Learning what a target favors, one substitution at a time: a minibinder against a GNAT acetyltransferase

The target is an acetyltransferase (GNAT) family protein from Bacteroidota, and the binder is a minibinder of 84 residues.

Target sequence: MQAWHGKQVGQLLYEKAIQIARERELEYVWLGVWEENTRALRFYEKNGFSPFDKHIFKLGNDEQTDIMVKKSLK

Starting binder sequence: NNLFPLKGLGIRAPSDDAMAAIVESEDGTRSVAAVKYKSGTIDLYLIEGKPTDFSNATRVSFDELDDEEQRMADIALEVARLLQ

Everything below is computed: no binder here was made or tested, and both the structures and the binding effects are predictions.

Problem. Trial 1 makes the substitution Leu6 to Ile in the starting design. Residue 6 is in a binder loop just before the first strand. The two side chains have the same atoms in a different branching. Does the shape matter here?

Solution. The predicted effect is neutral, so the starting design remains the running best. Leu6 rests against the target's Leu26, while Ile6 only comes near the target's Glu27 and Tyr28. Elsewhere, the binder's Phe4 gains contacts with the target's Trp30, Phe52 and Met68, while the binder's Lys7 and Glu24 lose contacts with Tyr28. These gains and losses may roughly cancel.

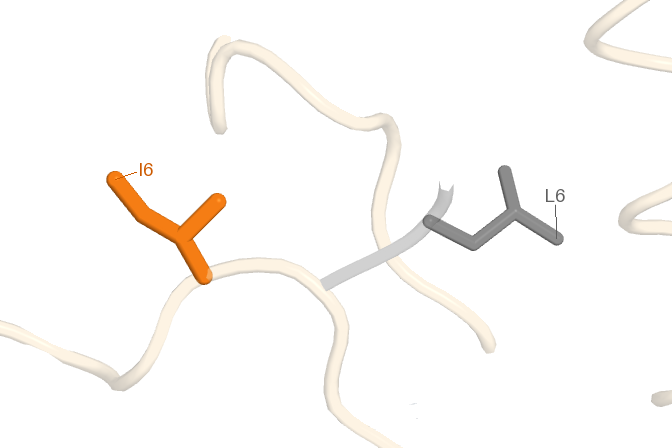
Leu6 to Ile, with the old side chain in gray and the new one in orange on the new pose; no target residue, which would be blue, is close enough to be drawn. In every panel, a dashed line is a polar contact in that particular model; the discussion ignores those that don't recur across predictions.

Problem. Trial 2 makes the substitution Pro14 to Leu, near the end of the binder's first strand. Proline is a rigid residue with no backbone N-H; leucine is flexible and nonpolar. What does the exchange do?

Solution. The predicted effect is positive, and Leu14 is carried forward in the new running best. The contacts explain little of this: Pro14 has no lasting contact with the target, and Leu14 only grazes the target's Phe57. One possible reason is that a strand accommodates leucine more easily than proline, which would help the binder's own fold rather than add a contact.

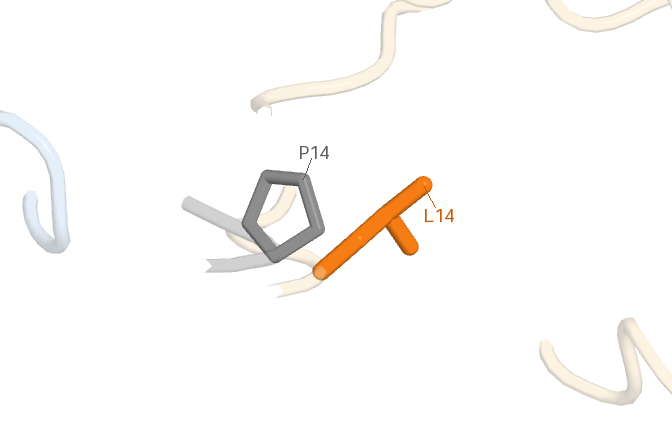
Pro14 to Leu in close-up; no target residue is close enough to be drawn.

Problem. Trial 3 turns to a binder loop, with the substitution Asp16 to Pro. A negative charge gives way to a compact, nonpolar ring. Is the charge worth more than the ring?

Solution. Neither comes out ahead: the predicted effect is neutral, and Asp16 stays. Asp16 lightly touches the target's Lys7 and Leu59, whereas Pro16 rests more firmly on Leu59. The better nonpolar contact may be offset by the loss of a negative charge near a lysine.

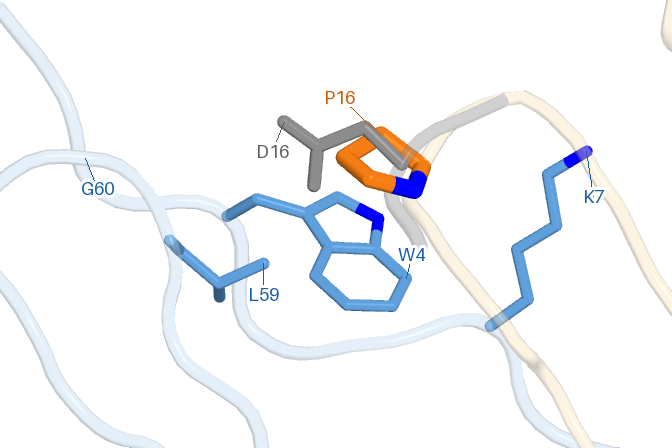
Asp16 to Pro beside the target's Trp4, Lys7, Leu59 and Gly60.

Problem. Trial 4 tries the substitution Asp16 to Phe at the same loop position. Phenylalanine offers a much larger nonpolar surface. Does size change the answer?

Solution. The predicted effect is again neutral, and the running best is unchanged. Phe16 lies against the target's Trp4 and Leu59, where Asp16 makes only light contact with Lys7 and Leu59. The extra aromatic contact brings no predicted gain, perhaps because it too comes at the price of the charge.

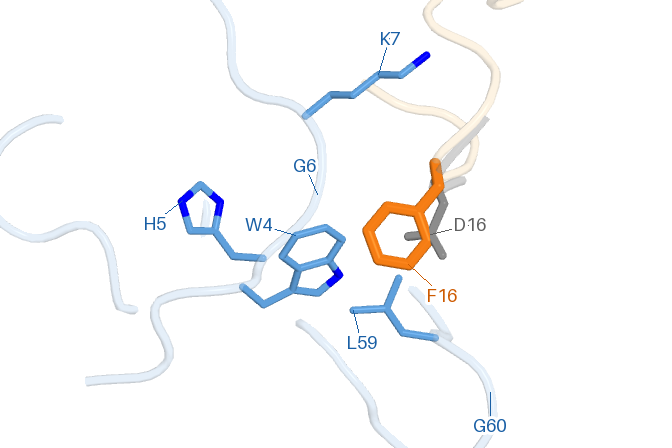
Asp16 to Phe, with the target's Trp4, His5, Gly6, Lys7, Leu59 and Gly60 drawn.

Problem. Trial 5 makes the substitution Asp16 to Leu, a nonpolar side chain without a ring. Would it fare differently in this loop?

Solution. Here too the predicted effect is neutral, and the running best keeps Asp16. Leu16 rests on the target's Leu59, and the binder's backbone at this position forms a hydrogen bond to the target's Lys7. Even with both contacts, nothing is gained overall, and the contacts alone do not say why.

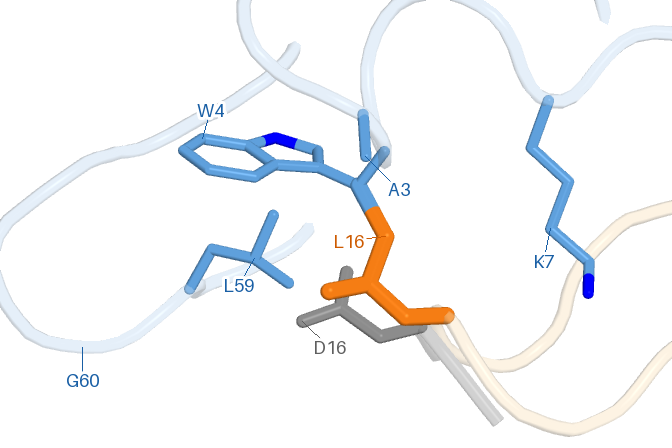
Asp16 to Leu near the target's Ala3, Trp4, Lys7, Leu59 and Gly60.

Problem. Trial 6 moves to the binder's helix with the substitution Glu78 to Gln. The side chains are almost the same size, but glutamine is uncharged. How much is the charge worth?

Solution. Little, by this prediction: the effect is neutral, and Glu78 is retained. Both residues lie against the target's Ile20. Glu78 also forms a salt bridge with the target's Arg24, and Gln78 replaces it with a hydrogen bond to the same arginine. Keeping a polar partner for Arg24 may be enough to hold the balance.

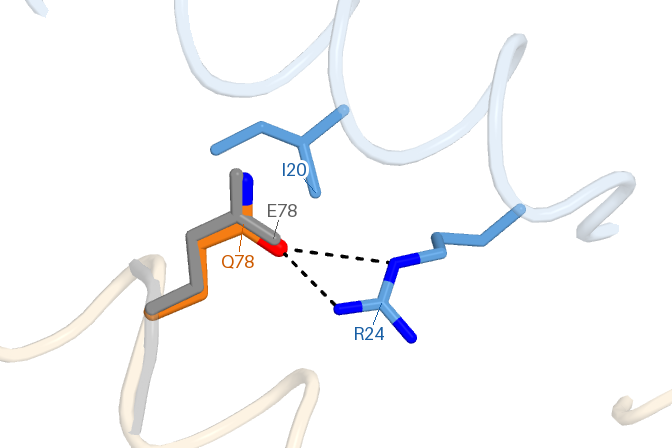
Glu78 to Gln facing the target's Ile20 and Arg24.

Problem. Trial 7 returns to the loop for the substitution Asp16 to Glu. The negative charge is kept, on a longer side chain. Does the extra reach help?

Solution. The predicted effect is neutral, and the running best does not change. Asp16 touches the target's Lys7 and Leu59 lightly; Glu16 makes light contact with Leu59 alone. With weak contacts before and after, there is probably little here to win or lose.

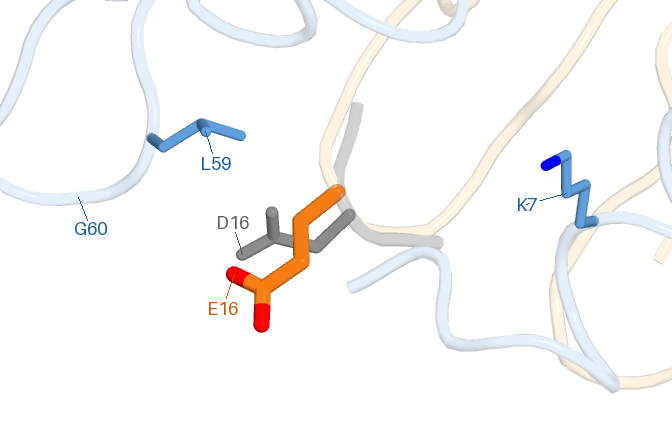
Asp16 to Glu beside the target's Lys7, Leu59 and Gly60.

Problem. Trial 8 makes the substitution Leu9 to Phe in the middle of the binder's first strand. Both side chains are nonpolar, but phenylalanine is bulkier. Is there use for the extra size?

Solution. The predicted effect is negative, so Leu9 stays in the running best. Phe9 keeps the contacts with the target's Ala17 and Val29 and the backbone hydrogen bonds with Tyr28 and Trp30, and it adds a contact with Leu26. Meanwhile the binder's Val79 loses its contact with the target's Ile20. The larger ring may crowd its surroundings.

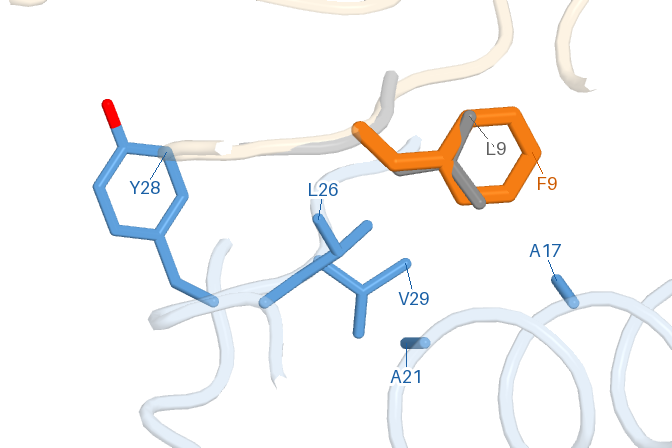
Leu9 to Phe among the target's Ala17, Ala21, Leu26, Tyr28 and Val29.

Problem. Trial 9 makes the substitution Ile75 to Asp on the binder's helix. A nonpolar side chain becomes a negatively charged one, close to a target arginine. Which does this spot favor?

Solution. The predicted effect is negative, and Ile75 is kept. Both residues lie against the target's Arg24, and Asp75 adds a salt bridge with it. Elsewhere, the binder's Leu9 loses Val29 and its Arg12 loses a hydrogen bond to His55, while its Ile11 gains Leu13. The new salt bridge apparently does not repay the loss of a nonpolar side chain.

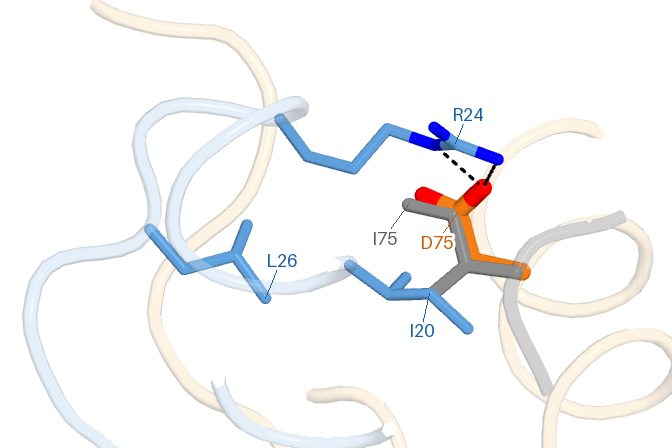
Ile75 to Asp near the target's Ile20, Arg24 and Leu26.

Problem. Trial 10 makes the substitution Asp74 to Phe, one position earlier on the helix. A small charged residue becomes a large aromatic one. Does the interface notice?

Solution. Hardly: the predicted effect is neutral, and Asp74 remains. Asp74 only brushes the target's Arg24, and Phe74 has no lasting contact with the target. The position is probably too far out for the side chain to count for much.

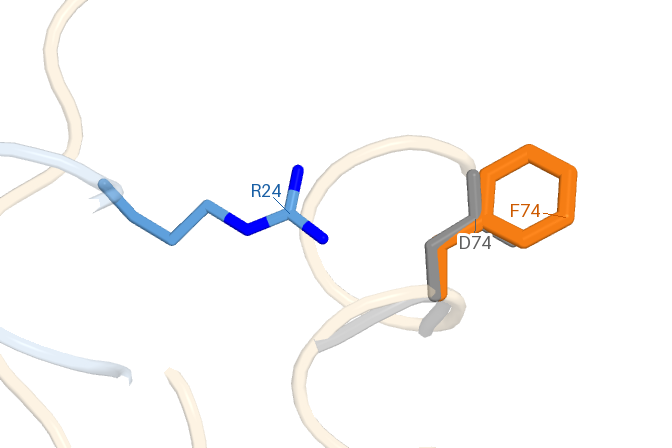
Asp74 to Phe, with the target's Arg24 drawn.

Problem. Trial 11 makes the substitution Gly8 to Ile in the binder's first strand. Glycine has no side chain; isoleucine brings a branched, nonpolar one. What does filling this space do?

Solution. The predicted effect is strongly negative, and Gly8 stays. Ile8 does gain contacts with the target's Tyr28 and Trp30, where Gly8 only skims Leu26 and Tyr28. But its neighbors suffer: the binder's Leu6 loses Leu26, and its Lys7 loses both a salt bridge with Glu27 and its contact with Tyr28. The added bulk probably disturbs how this stretch sits on the target.

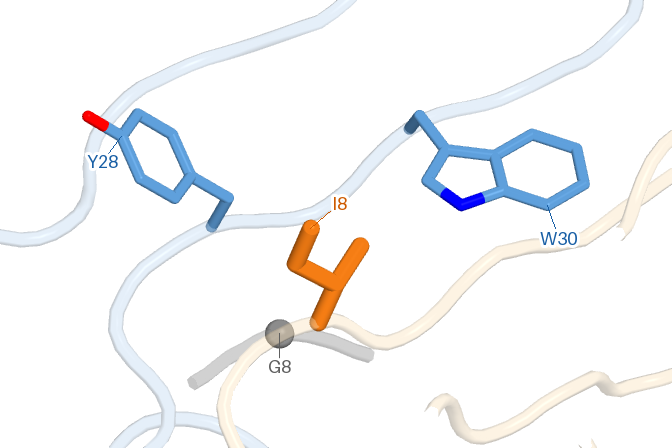
Gly8 to Ile against the target's Tyr28 and Trp30.

Problem. Trial 12 makes the substitution Asp74 to Asn on the helix. The size barely changes, but the charge goes. Does that matter near a target arginine?

Solution. The predicted effect is neutral, leaving the running best as it is. The light touch of Asp74 on the target's Arg24 disappears, and Asn74 makes no lasting contact. A charge this loosely engaged seems to contribute little.

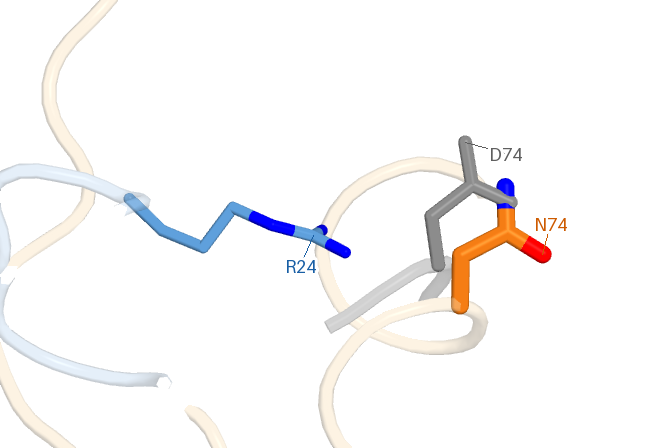
Asp74 to Asn, with the target's Arg24 drawn.

Problem. Trial 13 makes the substitution Lys7 to Ala at the start of the binder's first strand. Most of a long, positively charged side chain is removed. What was it contributing?

Solution. Not much that the prediction registers: the effect is neutral, and the binder's Lys7 stays. Ala7 loses the salt bridge with the target's Glu27 but keeps the backbone hydrogen bonds with Glu27 and Tyr28, as well as contact with Tyr28. The binder's Leu9 also loses Val29. The preserved backbone bonds may matter more here than the side chain.

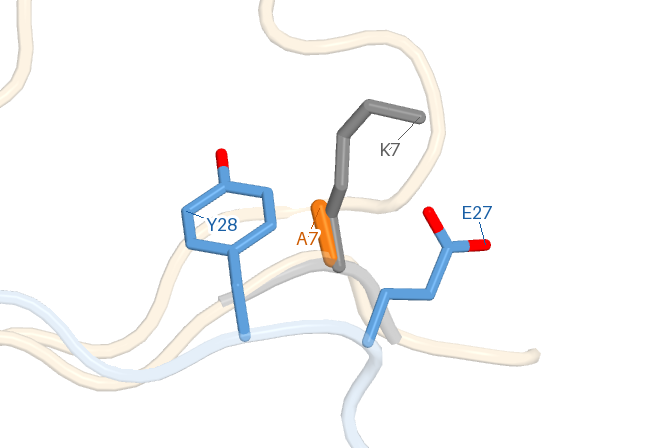
Lys7 to Ala on the binder, beside the target's Glu27 and Tyr28.

Problem. Trial 14 makes the substitution Leu14 to Gln, at the position altered in trial 2. A nonpolar side chain becomes a polar one. Does this site need a nonpolar residue?

Solution. It does not seem to: the predicted effect is neutral, and Leu14 is retained. Both side chains only graze the target's Phe57, so polarity probably has little to act on.

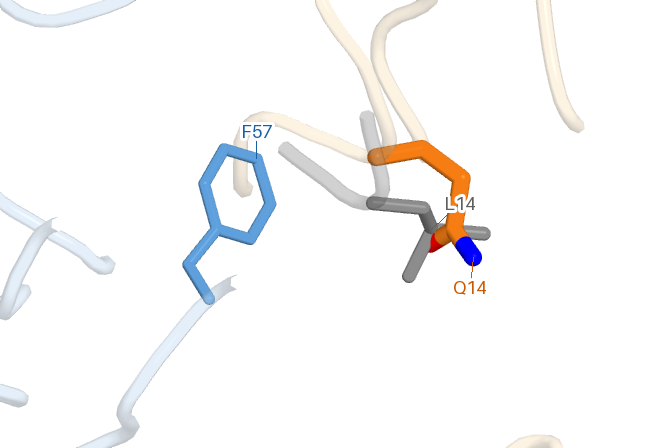
Leu14 to Gln, with the target's Phe57 drawn.

Problem. Trial 15 makes the substitution Ile11 to Lys in the binder's first strand. A nonpolar side chain is exchanged for a long, positively charged one. Can the strand carry it?

Solution. The predicted effect is strongly negative, and Ile11 stays. Lys11 keeps the backbone hydrogen bonds with the target's Trp30 and Gly32 and the contact with Leu31, but loses the one with Val9. The binder's Leu9 gains Ala21. A charge placed among nonpolar target residues is the likely cost.

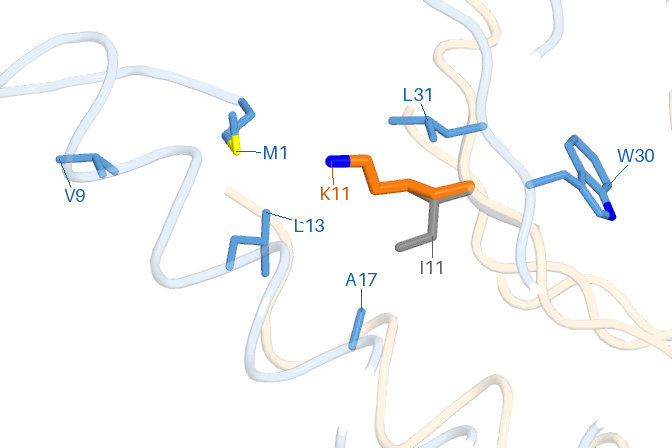
Ile11 to Lys among the target's Met1, Val9, Leu13, Ala17, Trp30 and Leu31.

Problem. Trial 16 makes the substitution Glu78 to Phe on the helix. This time both the charge and the polarity go, and an aromatic ring arrives. Is that tolerated?

Solution. It is: the predicted effect is neutral, though the running best keeps Glu78. Phe78 still lies against the target's Ile20 but gives up the salt bridge with Arg24. Elsewhere, the binder's Asn2 side chain gains a hydrogen bond to the backbone of Arg24, and its Arg12 gains Met68, while Leu6 loses Leu26 and Leu9 loses Val29. These changes may offset one another.

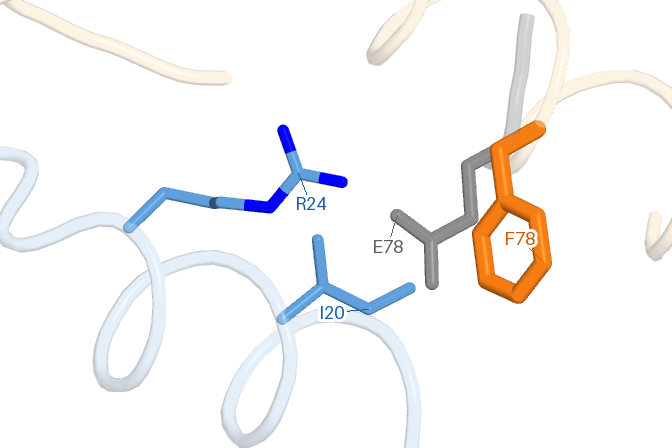
Glu78 to Phe facing the target's Ile20 and Arg24.

Problem. Trial 17 makes the substitution Leu14 to Tyr, placing a large aromatic side chain near the end of the first strand. Does it find a partner?

Solution. No lasting one, and the predicted effect is neutral; Leu14 stays. The slight contact with the target's Phe57 is lost. As that contact was weak to begin with, its loss probably costs little.

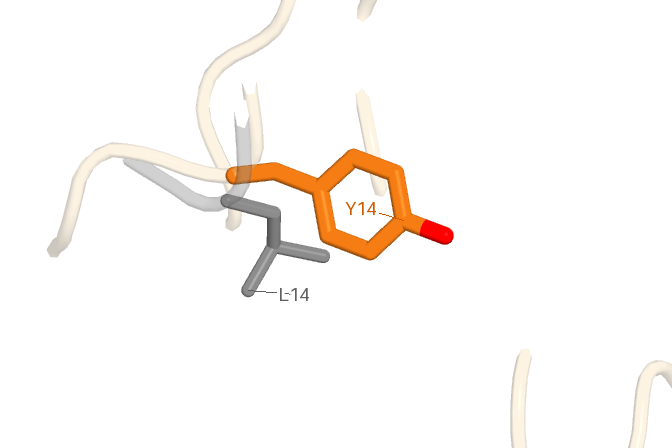
Leu14 to Tyr in close-up; no target residue is close enough to be drawn.

Problem. Trial 18 makes the substitution Asp74 to Glu, keeping the charge and lengthening the side chain. Can it now engage the target's arginine?

Solution. The predicted effect is neutral, and Asp74 remains. Glu74 has no lasting contact with the target, not even the light one Asp74 has with Arg24. The binder's Arg12 also loses its hydrogen bond to His55, with no clear effect on the outcome.

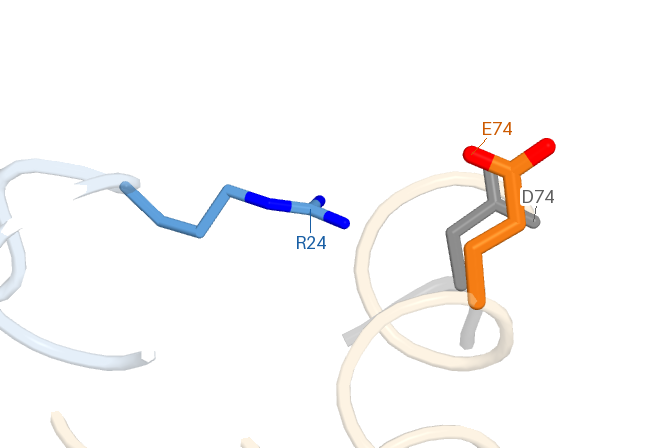
Asp74 to Glu, with the target's Arg24 drawn.

Problem. Trial 19 makes the substitution Arg12 to Met in the binder's first strand. A long, charged side chain becomes a long, nonpolar one. What is the trade worth?

Solution. The predicted effect is positive, and Met12 joins Leu14 in the new running best. Both residues lie against the target's Trp30 and His55. Arg12's hydrogen bond to His55 is lost, but the backbone of the binder's Ala13 gains one to the same histidine. The binder's Leu9 loses Val29, and its Ile11 loses Leu31. A nonpolar side chain may simply suit the face of Trp30 better than a charged one.

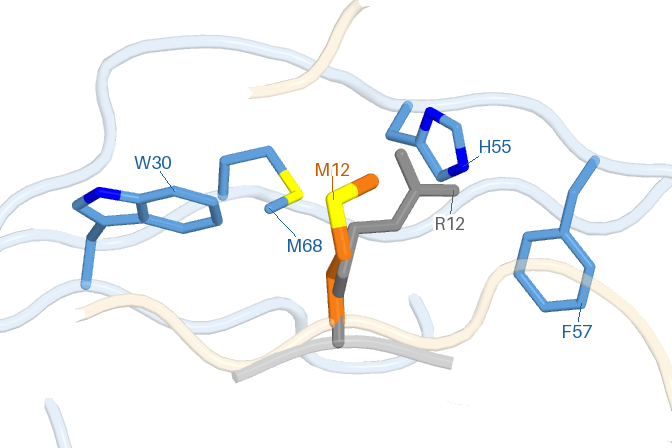
Arg12 to Met beside the target's Trp30, His55, Phe57 and Met68.

That running best is the overall best design. It carries two substitutions, Pro14 to Leu and Arg12 to Met, and its predicted effect relative to the starting design is strongly positive.

Final binder sequence: NNLFPLKGLGIMALSDDAMAAIVESEDGTRSVAAVKYKSGTIDLYLIEGKPTDFSNATRVSFDELDDEEQRMADIALEVARLLQ

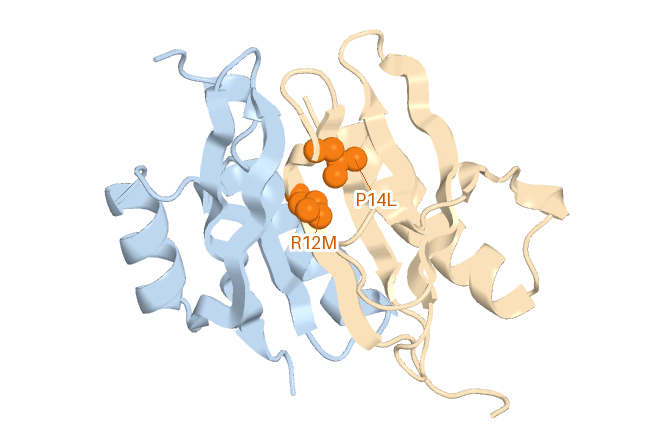
The whole final complex, with the target in pale blue, the binder in pale orange, and the side chains that differ from the start as orange spheres.

What does this target want from a binder? The predictions favor a first strand that runs along the target's residues 27 to 32, with backbone hydrogen bonds from binder positions 7, 9 and 11. Within it, position 9 favors leucine over the bulkier phenylalanine, and position 11 favors isoleucine over a charged lysine. Position 8 is best left as glycine, since isoleucine there is strongly unfavorable. Position 12, against Trp30 and His55, favors methionine over arginine. Position 14 does better with leucine than proline, and glutamine or tyrosine does about as well as leucine, so avoiding proline may matter more than the choice of side chain.

On the helix, position 75 favors nonpolar isoleucine over aspartate, even though aspartate gains a salt bridge with Arg24. Position 78 rests on Ile20 and tolerates glutamate, glutamine or phenylalanine. Positions 16 and 74 accept every substitution tried without a clear change, as do leucine to isoleucine at 6 and lysine to alanine at 7, so they offer little leverage. Other contacts, such as the binder's Glu24 with Tyr28 and Trp30, Lys50 with Asp53, and Leu82 and Leu83 with Leu13, are present in the final model but were never varied, so their worth remains open.

The broad lesson is to keep the strand's backbone pairing, place nonpolar side chains of fitting size against the nonpolar surface, and avoid adding bulk at position 8 or charge at positions 11 and 75. A new contact alone is a poor guide: several substitutions gain one and still have a neutral or negative predicted effect.